Engineer: The target is a phage tail assembly chaperone from Variovorax: MARLNLKPNPTFKAKVEIMQPGADSVEVEFVFKHRTRDEMDDFVKSLADMSLEDQVLAVACGWELVDPFNEENVKLLAQSYITAPAAIRDTYVRELIKARQKN

The starting minibinder is: SIMKKVEEALEAAADAVEEGDAEKGYELLKDFIEENEDKITDEVREFLELAAELVERYDDDDSITWVLRYLAADVANGVAISQSIKFLKKMLE

Folding the sequences together gives this model.
Amino acid sequence: MARLNLKPNPTFKAKVEIMQPGADSVEVEFVFKHRTRDEMDDFVKSLADMSLEDQVLAVACGWELVDPFNEENVKLLAQSYITAPAAIRDTYVRELIKARQKN
Amino acid sequence: SIMKKVEEALEAAADAVEEGDAEKGYELLKDFIEENEDKITDEVREFLELAAELVERYDDDDSITWVLRYLAADVANGVAISQSIKFLKKMLE
Repeated sequence: MARLNLKPNPTFKAKVEIMQPGADSVEVEFVFKHRTRDEMDDFVKSLADMSLEDQVLAVACGWELVDPFNEENVKLLAQSYITAPAAIRDTYVRELIKARQKN
Repeated sequence: SIMKKVEEALEAAADAVEEGDAEKGYELLKDFIEENEDKITDEVREFLELAAELVERYDDDDSITWVLRYLAADVANGVAISQSIKFLKKMLE
């Protein structure tokens, strides 16, 4: 009997560098949602219609902060660290491309 | 505005790469830079040159469309160009 698991890992973890005003940056580990190629193709075409905060909520489902991961706290992160939303997305895209290009 | 045109150039390059024509995507970006060099800052020029280099280097990898559409969305959302340059340099390492 053969079973093929086409989605063996629904999430992955990666560290995101978040810049701080007047201080050294910190690395925060995020839990990201795996997307298949077709899912990513569709997702990236929707990005221009999304706020940066909604983009974070679309790609991540957890983080290594004491505060719970939710919409309210993602918005607070974006307000407090204006470069963080883009850094989170950049890490997400880079990790997916990196995993695809490894042979 | 010029930044809207930058967004549109990135989307056009992404469309070309998605259709399998990475050379067209590269040329669209290089032509945009040349045609608008008096209208863009040195920082925007570096950003677009790096995006073009990414398309050229990964000319057989259509997942680069994900990056181009992300960059266009970043421009649309007003993300600082210096942040996009940092990302591109990491991709090109």

Analyst: All structures and outcomes here are computed predictions, with no binding measured.

Engineer: The first round swaps Lys30Arg in binder helix 2, where the lysine has no steady target contact. Is predicted binding lower or higher?

Analyst: Neither; essentially the same. Arginine finds no partner either, and the starting design remains the current lead.

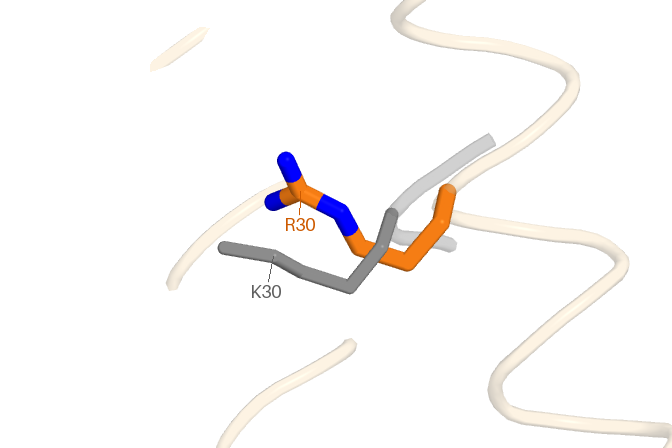
Lys30Arg, with the old side chain gray and the new one orange; target residues, blue in close-ups, are too distant to appear here. Each close-up shows one of several predicted models, with close polar atoms joined by dashes; the text counts only contacts that most of the models share.

Engineer: Binder Glu18, in helix 1, forms a salt bridge with target Lys45. Classify predicted binding after Glu18Gln as increased, decreased or unchanged.

Analyst: Essentially unchanged, so the swap is dropped. Neutral glutamine only grazes target Asp41 and Lys45, suggesting that the bridge contributes little.

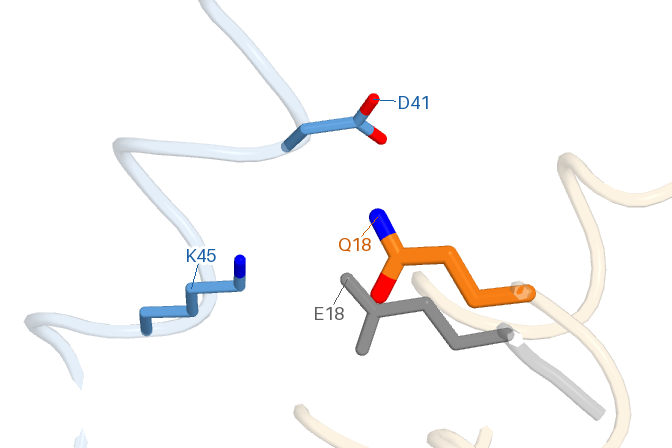
Glu18Gln beside target Asp41 and Lys45.

Engineer: Neighboring binder Glu19 makes no lasting target contact. Is Glu19Ala bad news for binding?

Analyst: Neither good nor bad, by prediction. Alanine also stays out of the interface, and the current lead stands.

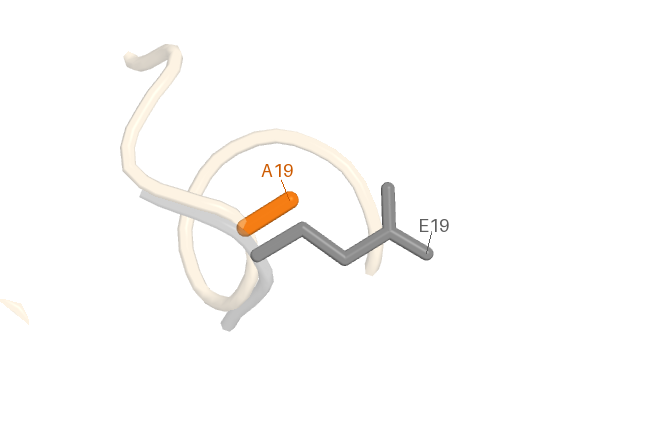
Glu19Ala, with no target residue near enough to draw.

Engineer: In binder helix 4, Ser63 rests against target Arg100 and hydrogen-bonds to it. Does Ser63Ala make the association less stable?

Analyst: No, the predicted association becomes far more stable, and this is now the current lead. Alanine itself only brushes target Ile97 and Gln101. However, binder Asp60 gains a salt bridge to target Arg100 and replaces binder Asp61 in hydrogen-bonding to target Gln101. Binder Tyr70 gains a hydrogen bond to the backbone of target Asp90, while packing on target Leu52 is lost. Alanine favors helices and has no hydroxyl to satisfy, so it may let this end of the helix settle into a better position.

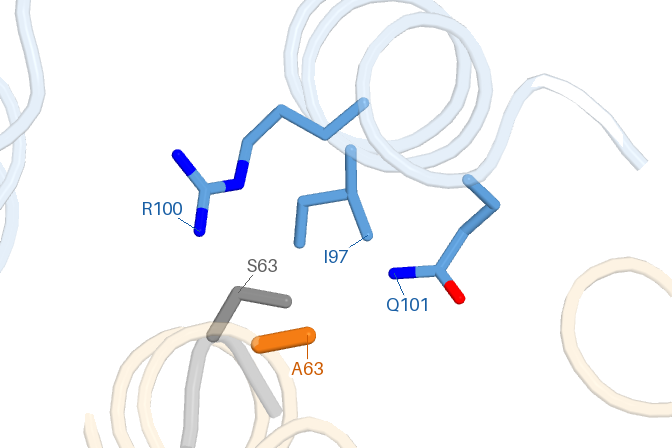
Ser63Ala with target Ile97, Arg100 and Gln101.

Engineer: Further along helix 4, binder Tyr70 lies against target Leu47, Arg89, Asp90 and Val93, hydrogen-bonding to the aspartate's side chain and backbone. Is binding lower or higher after Tyr70Phe?

Analyst: Higher, in the prediction, so Phe70 joins Ala63 in the current lead. The ring leaves target Asp90 and adds target Met40, Phe43 and Val44 to its contacts. Binder Ala63 now packs against target Ile97, and binder Asn77 regains target Leu52. A shorter side chain may fit this largely hydrophobic patch more easily, outweighing the lost hydrogen bonds.

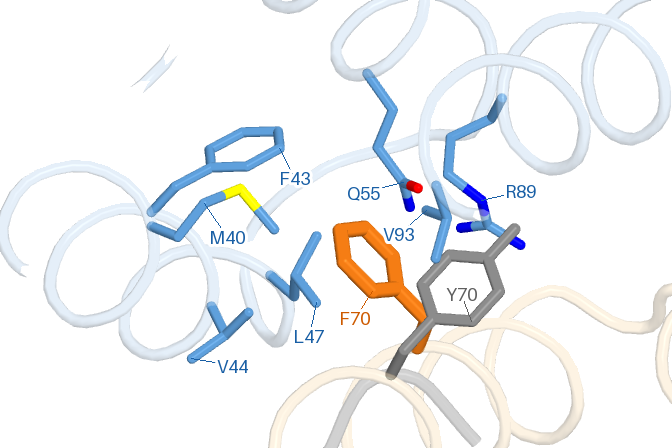
Tyr70Phe among target Met40, Phe43, Val44, Leu47, Arg89 and Val93.

Engineer: Binder Arg57, in helix 3, has no regular partner on the target. Does Arg57Gln leave binding increased, decreased or unchanged?

Analyst: Predicted binding is about unchanged. Glutamine has no partner either, so the charge seems dispensable. The swap is not kept.

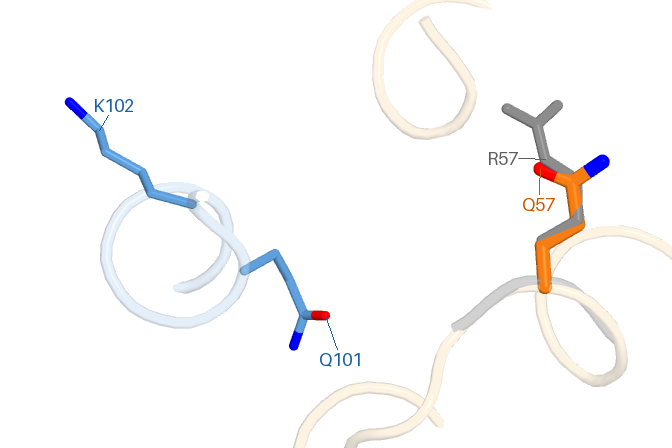
Arg57Gln with target Gln101 and Lys102.

Engineer: Binder Arg69, in helix 4, leans on target Val44. Is Arg69Ser bad news?

Analyst: No, it is neutral for modelled binding, and the current lead holds. Serine still touches that valine, so arginine's length appears unnecessary.

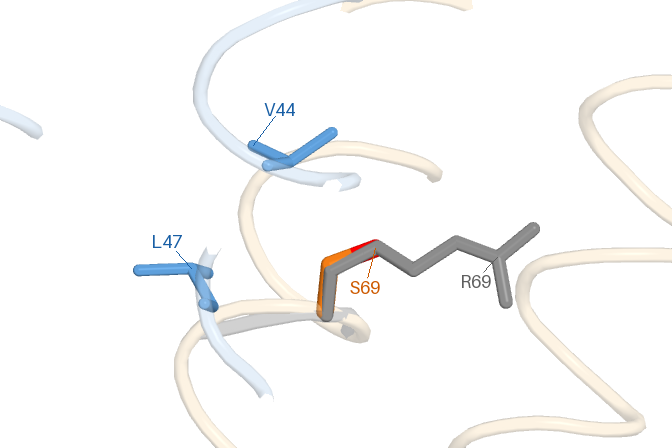
Arg69Ser near target Val44 and Leu47.

Engineer: Binder Glu56, in helix 3, lacks a steady target contact. Does Glu56Asp destabilize the association?

Analyst: No, computed stability is about the same, and Glu56 stays. The shorter acid also goes unpaired. Binder Asp60 switches its salt bridge from target Arg100 to target Arg37, with no evident benefit.

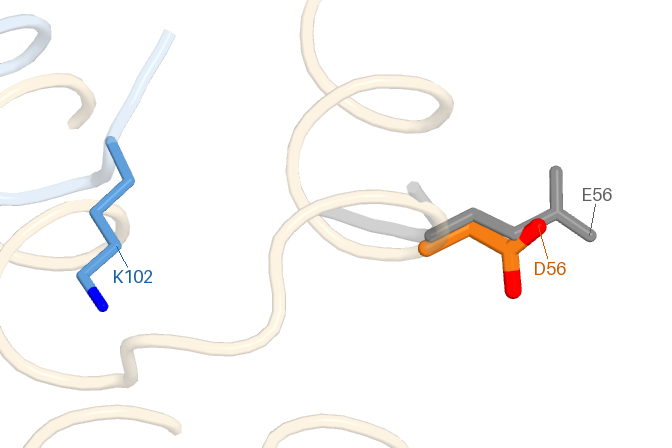
Glu56Asp with target Lys102.

Engineer: Binder Asp74, in helix 4, forms a salt bridge with target Arg89 but sits near the like charge of target Asp90. Is binding lower or higher after Asp74Trp?

Analyst: Far lower, as predicted binding goes, so the swap is dropped. Tryptophan presses against both residues without the bridge. Binder Ala63 loses its packing on target Ile97, as does binder Gln83 on target Ala86. A bulky ring may fit poorly against this charged surface and shift the binder, though this round cannot separate added bulk from lost charge.

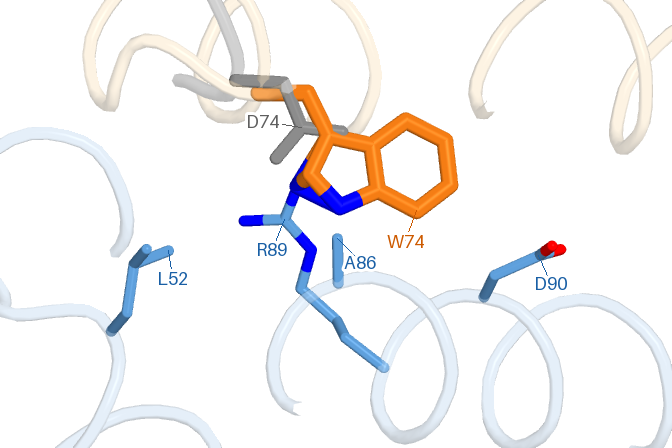
Asp74Trp with target Leu52, Ala86, Arg89 and Asp90.

Engineer: In binder helix 5, Met91 touches target Arg94 and Ile97. How would you classify the effect of Met91Leu?

Analyst: Expected binding is essentially unchanged. Leucine keeps the contact with target Arg94 but not Ile97, suggesting that methionine's extra reach matters little. The current lead stays.

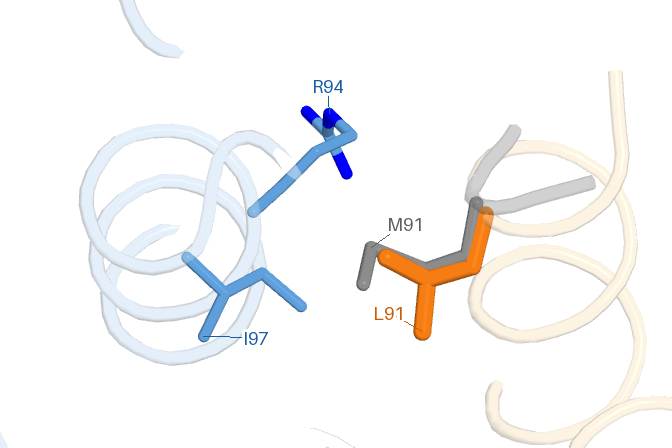
Met91Leu beside target Arg94 and Ile97.

Engineer: Binder Lys86, also in helix 5, makes a salt bridge with target Glu17. Is Lys86Leu bad news for binding?

Analyst: Neither good nor bad in the prediction, and it is not adopted. Leucine makes no lasting target contact. The lost bridge may be worth little because water competes for both charges.

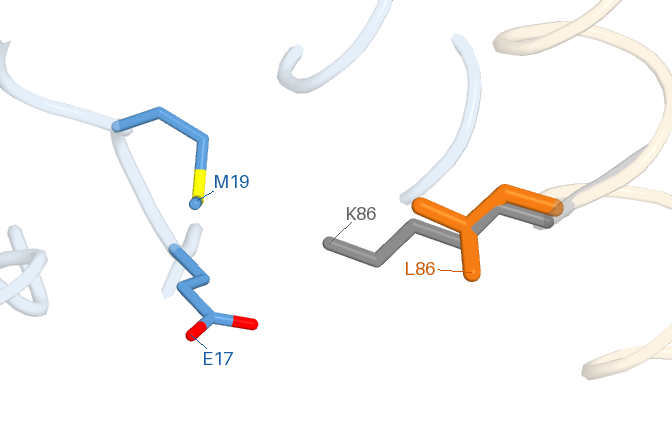
Lys86Leu with target Glu17 and Met19.

Engineer: Next door, binder Phe87 rests on target Asp90 and Val93. Does Phe87Asn make the association less stable?

Analyst: Yes, the modelled association is less stable, so Phe87 stays. Asparagine touches and hydrogen-bonds to target Asp90 and Arg94, but gives up target Val93. Those polar bonds probably fail to repay the loss of the ring's hydrophobic packing.

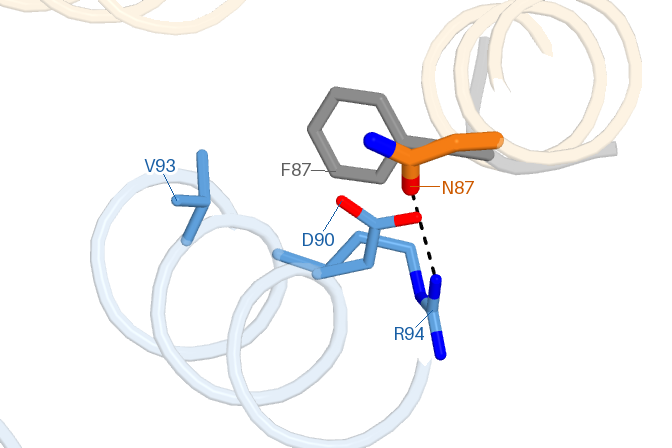
Phe87Asn with target Asp90, Val93 and Arg94.

Engineer: Back in helix 4, binder Phe70 contacts target Met40, Phe43, Val44, Leu47, Arg89 and Val93. Is binding lower or higher after Phe70Thr?

Analyst: Predicted binding is higher, and the current lead now carries Ala63 and Thr70. Threonine packs only against target Arg89, while binder Glu18 and Arg69 regain contact with target Lys45. The contacts alone do not explain the gain. Since tyrosine, phenylalanine and threonine fare progressively better, less bulk here may let the helix seat more comfortably.

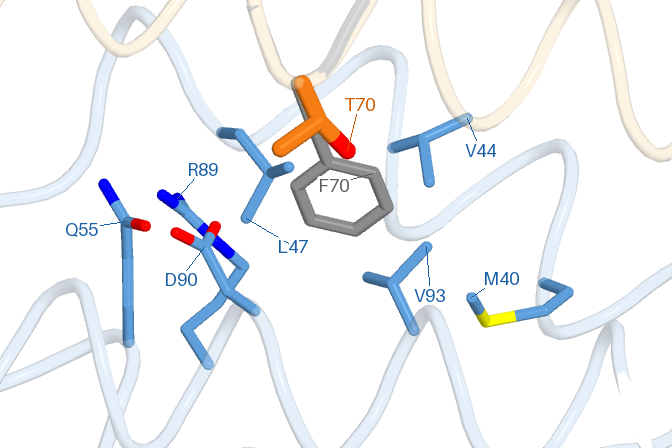
Phe70Thr among target Met40, Val44, Leu47, Arg89, Asp90 and Val93.

Engineer: Binder Asp74 still pairs with target Arg89, close to target Asp90. Classify binding after Asp74Gly as increased, decreased or unchanged.

Analyst: About unchanged in the prediction, so Asp74 stays. Glycine hardly reaches target Arg89, and binder Asn77 gains a hydrogen bond to target Gln55. Losing an attraction and a repulsion together may balance out. That points to bulk as tryptophan's problem, although that earlier swap had phenylalanine at binder position 70.

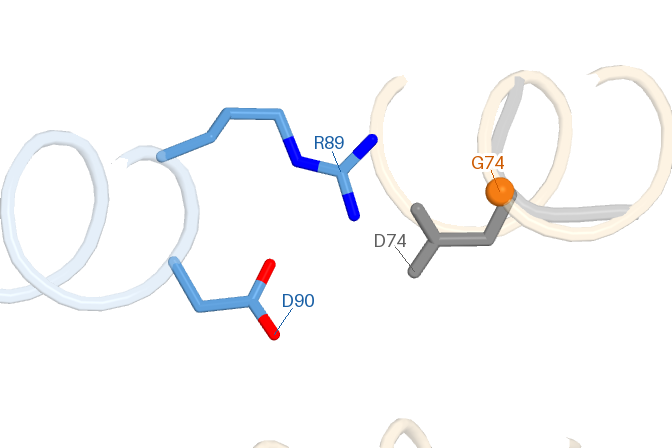
Asp74Gly beside target Arg89 and Asp90.

Engineer: Binder Ala73, in helix 4, sits against target Leu47 and Ala48. Is Ala73Val bad news?

Analyst: Yes, it is bad news for predicted binding, and alanine is retained. Valine touches the same residues, but binder Asp62 loses its bridge to target Arg100, and binder Arg69 comes off target Lys45. Valine's branched side chain may crowd a snug site, and it also suits helices less well.

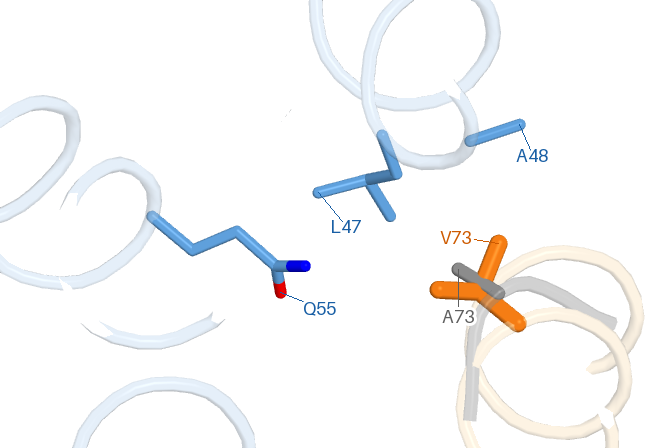
Ala73Val with target Leu47, Ala48 and Gln55.

Engineer: Binder Glu7, in helix 1, just skims target Ala48. Does Glu7Arg make the association less stable?

Analyst: No, expected stability is about the same. Arginine's contact is equally faint, so charge seems unimportant here. The current lead stands.

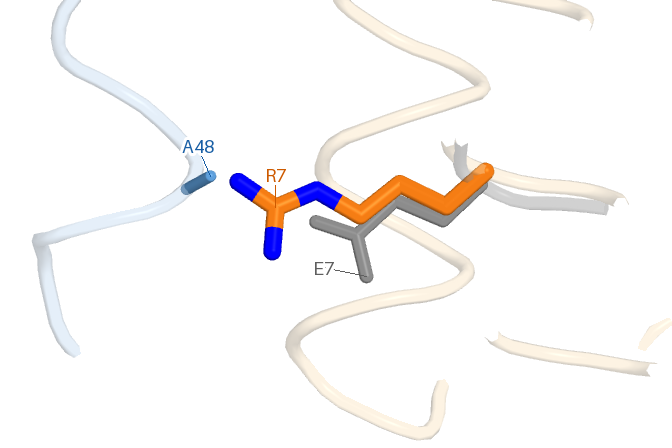
Glu7Arg near target Ala48.

Engineer: Binder Asn77, in helix 4, hydrogen-bonds to the backbone of target Met50 and touches target Leu52. Is binding lower or higher after Asn77Leu?

Analyst: Neither; computed binding is essentially the same, and Asn77 stays. Leucine rests on target Ala48 instead, and binder Thr70 picks up target Leu47. The new packing may offset what is lost.

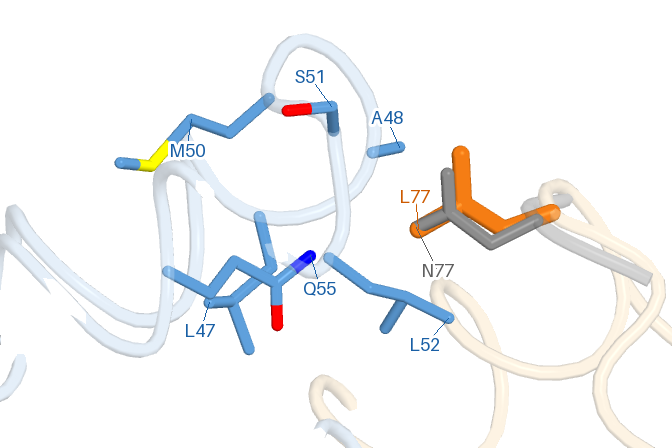
Asn77Leu with target Leu47, Ala48, Met50 and Leu52.

Engineer: Binder Glu18 has its salt bridge to target Lys45 in the current lead. How would you classify Glu18Asp?

Analyst: Predicted binding is about unchanged, so the swap is not kept. Aspartate preserves the bridge. Together with the glutamine result, this suggests a tolerant position.

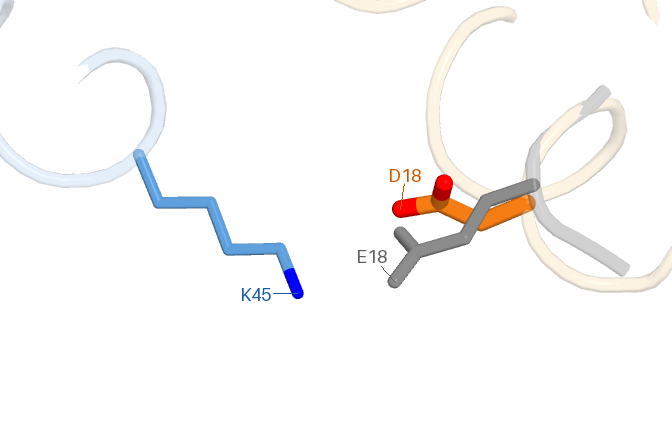
Glu18Asp beside target Lys45.

Engineer: Which design is best overall?

Analyst: The one carrying Ser63Ala and Tyr70Thr, reached by way of phenylalanine. It is predicted to bind far better than the start, with a confidently modelled interface: SIMKKVEEALEAAADAVEEGDAEKGYELLKDFIEENEDKITDEVREFLELAAELVERYDDDDAITWVLRTLAADVANGVAISQSIKFLKKMLE

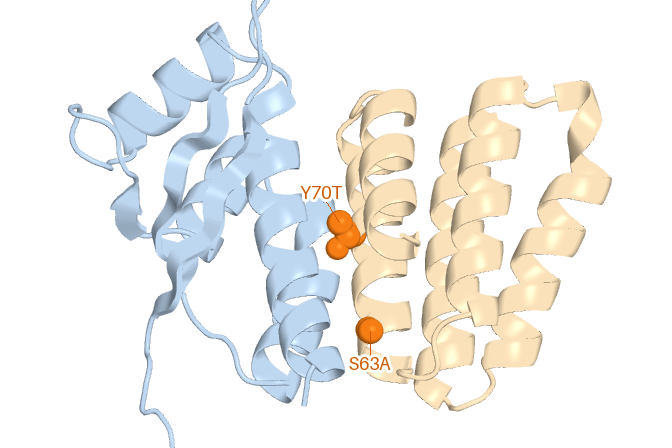
The final complex, with the target pale blue, the binder pale orange and the changed side chains, Ala63 and Thr70, as orange spheres.

Engineer: What does this target want from a binder?

Analyst: The predictions favor binder helix 4 lying along the target's helices with compact side chains at key positions: alanine at 63 against target Ile97, threonine at 70 against target Arg89, and alanine at 73 against target Leu47 and Ala48. In helix 5, they favor a hydrophobic ring at 87 over target Val93.

The modelled interface also has binder Trp66 against target Met40, Val44 and Ile97, binder Asp60 and Asp62 paired with target Arg100, and binder Val79 on target Leu52 and Ala86. No swap tests those positions, so their importance is inferred from contacts alone.

The predictions disfavor a bulky ring at binder position 74, valine at 73 and a small polar amide at 87. They tolerate losing the salt bridges from binder positions 18, 74 and 86 individually. Overall, they favor side chains that fit the available space over ones that simply add contacts or hydrogen bonds.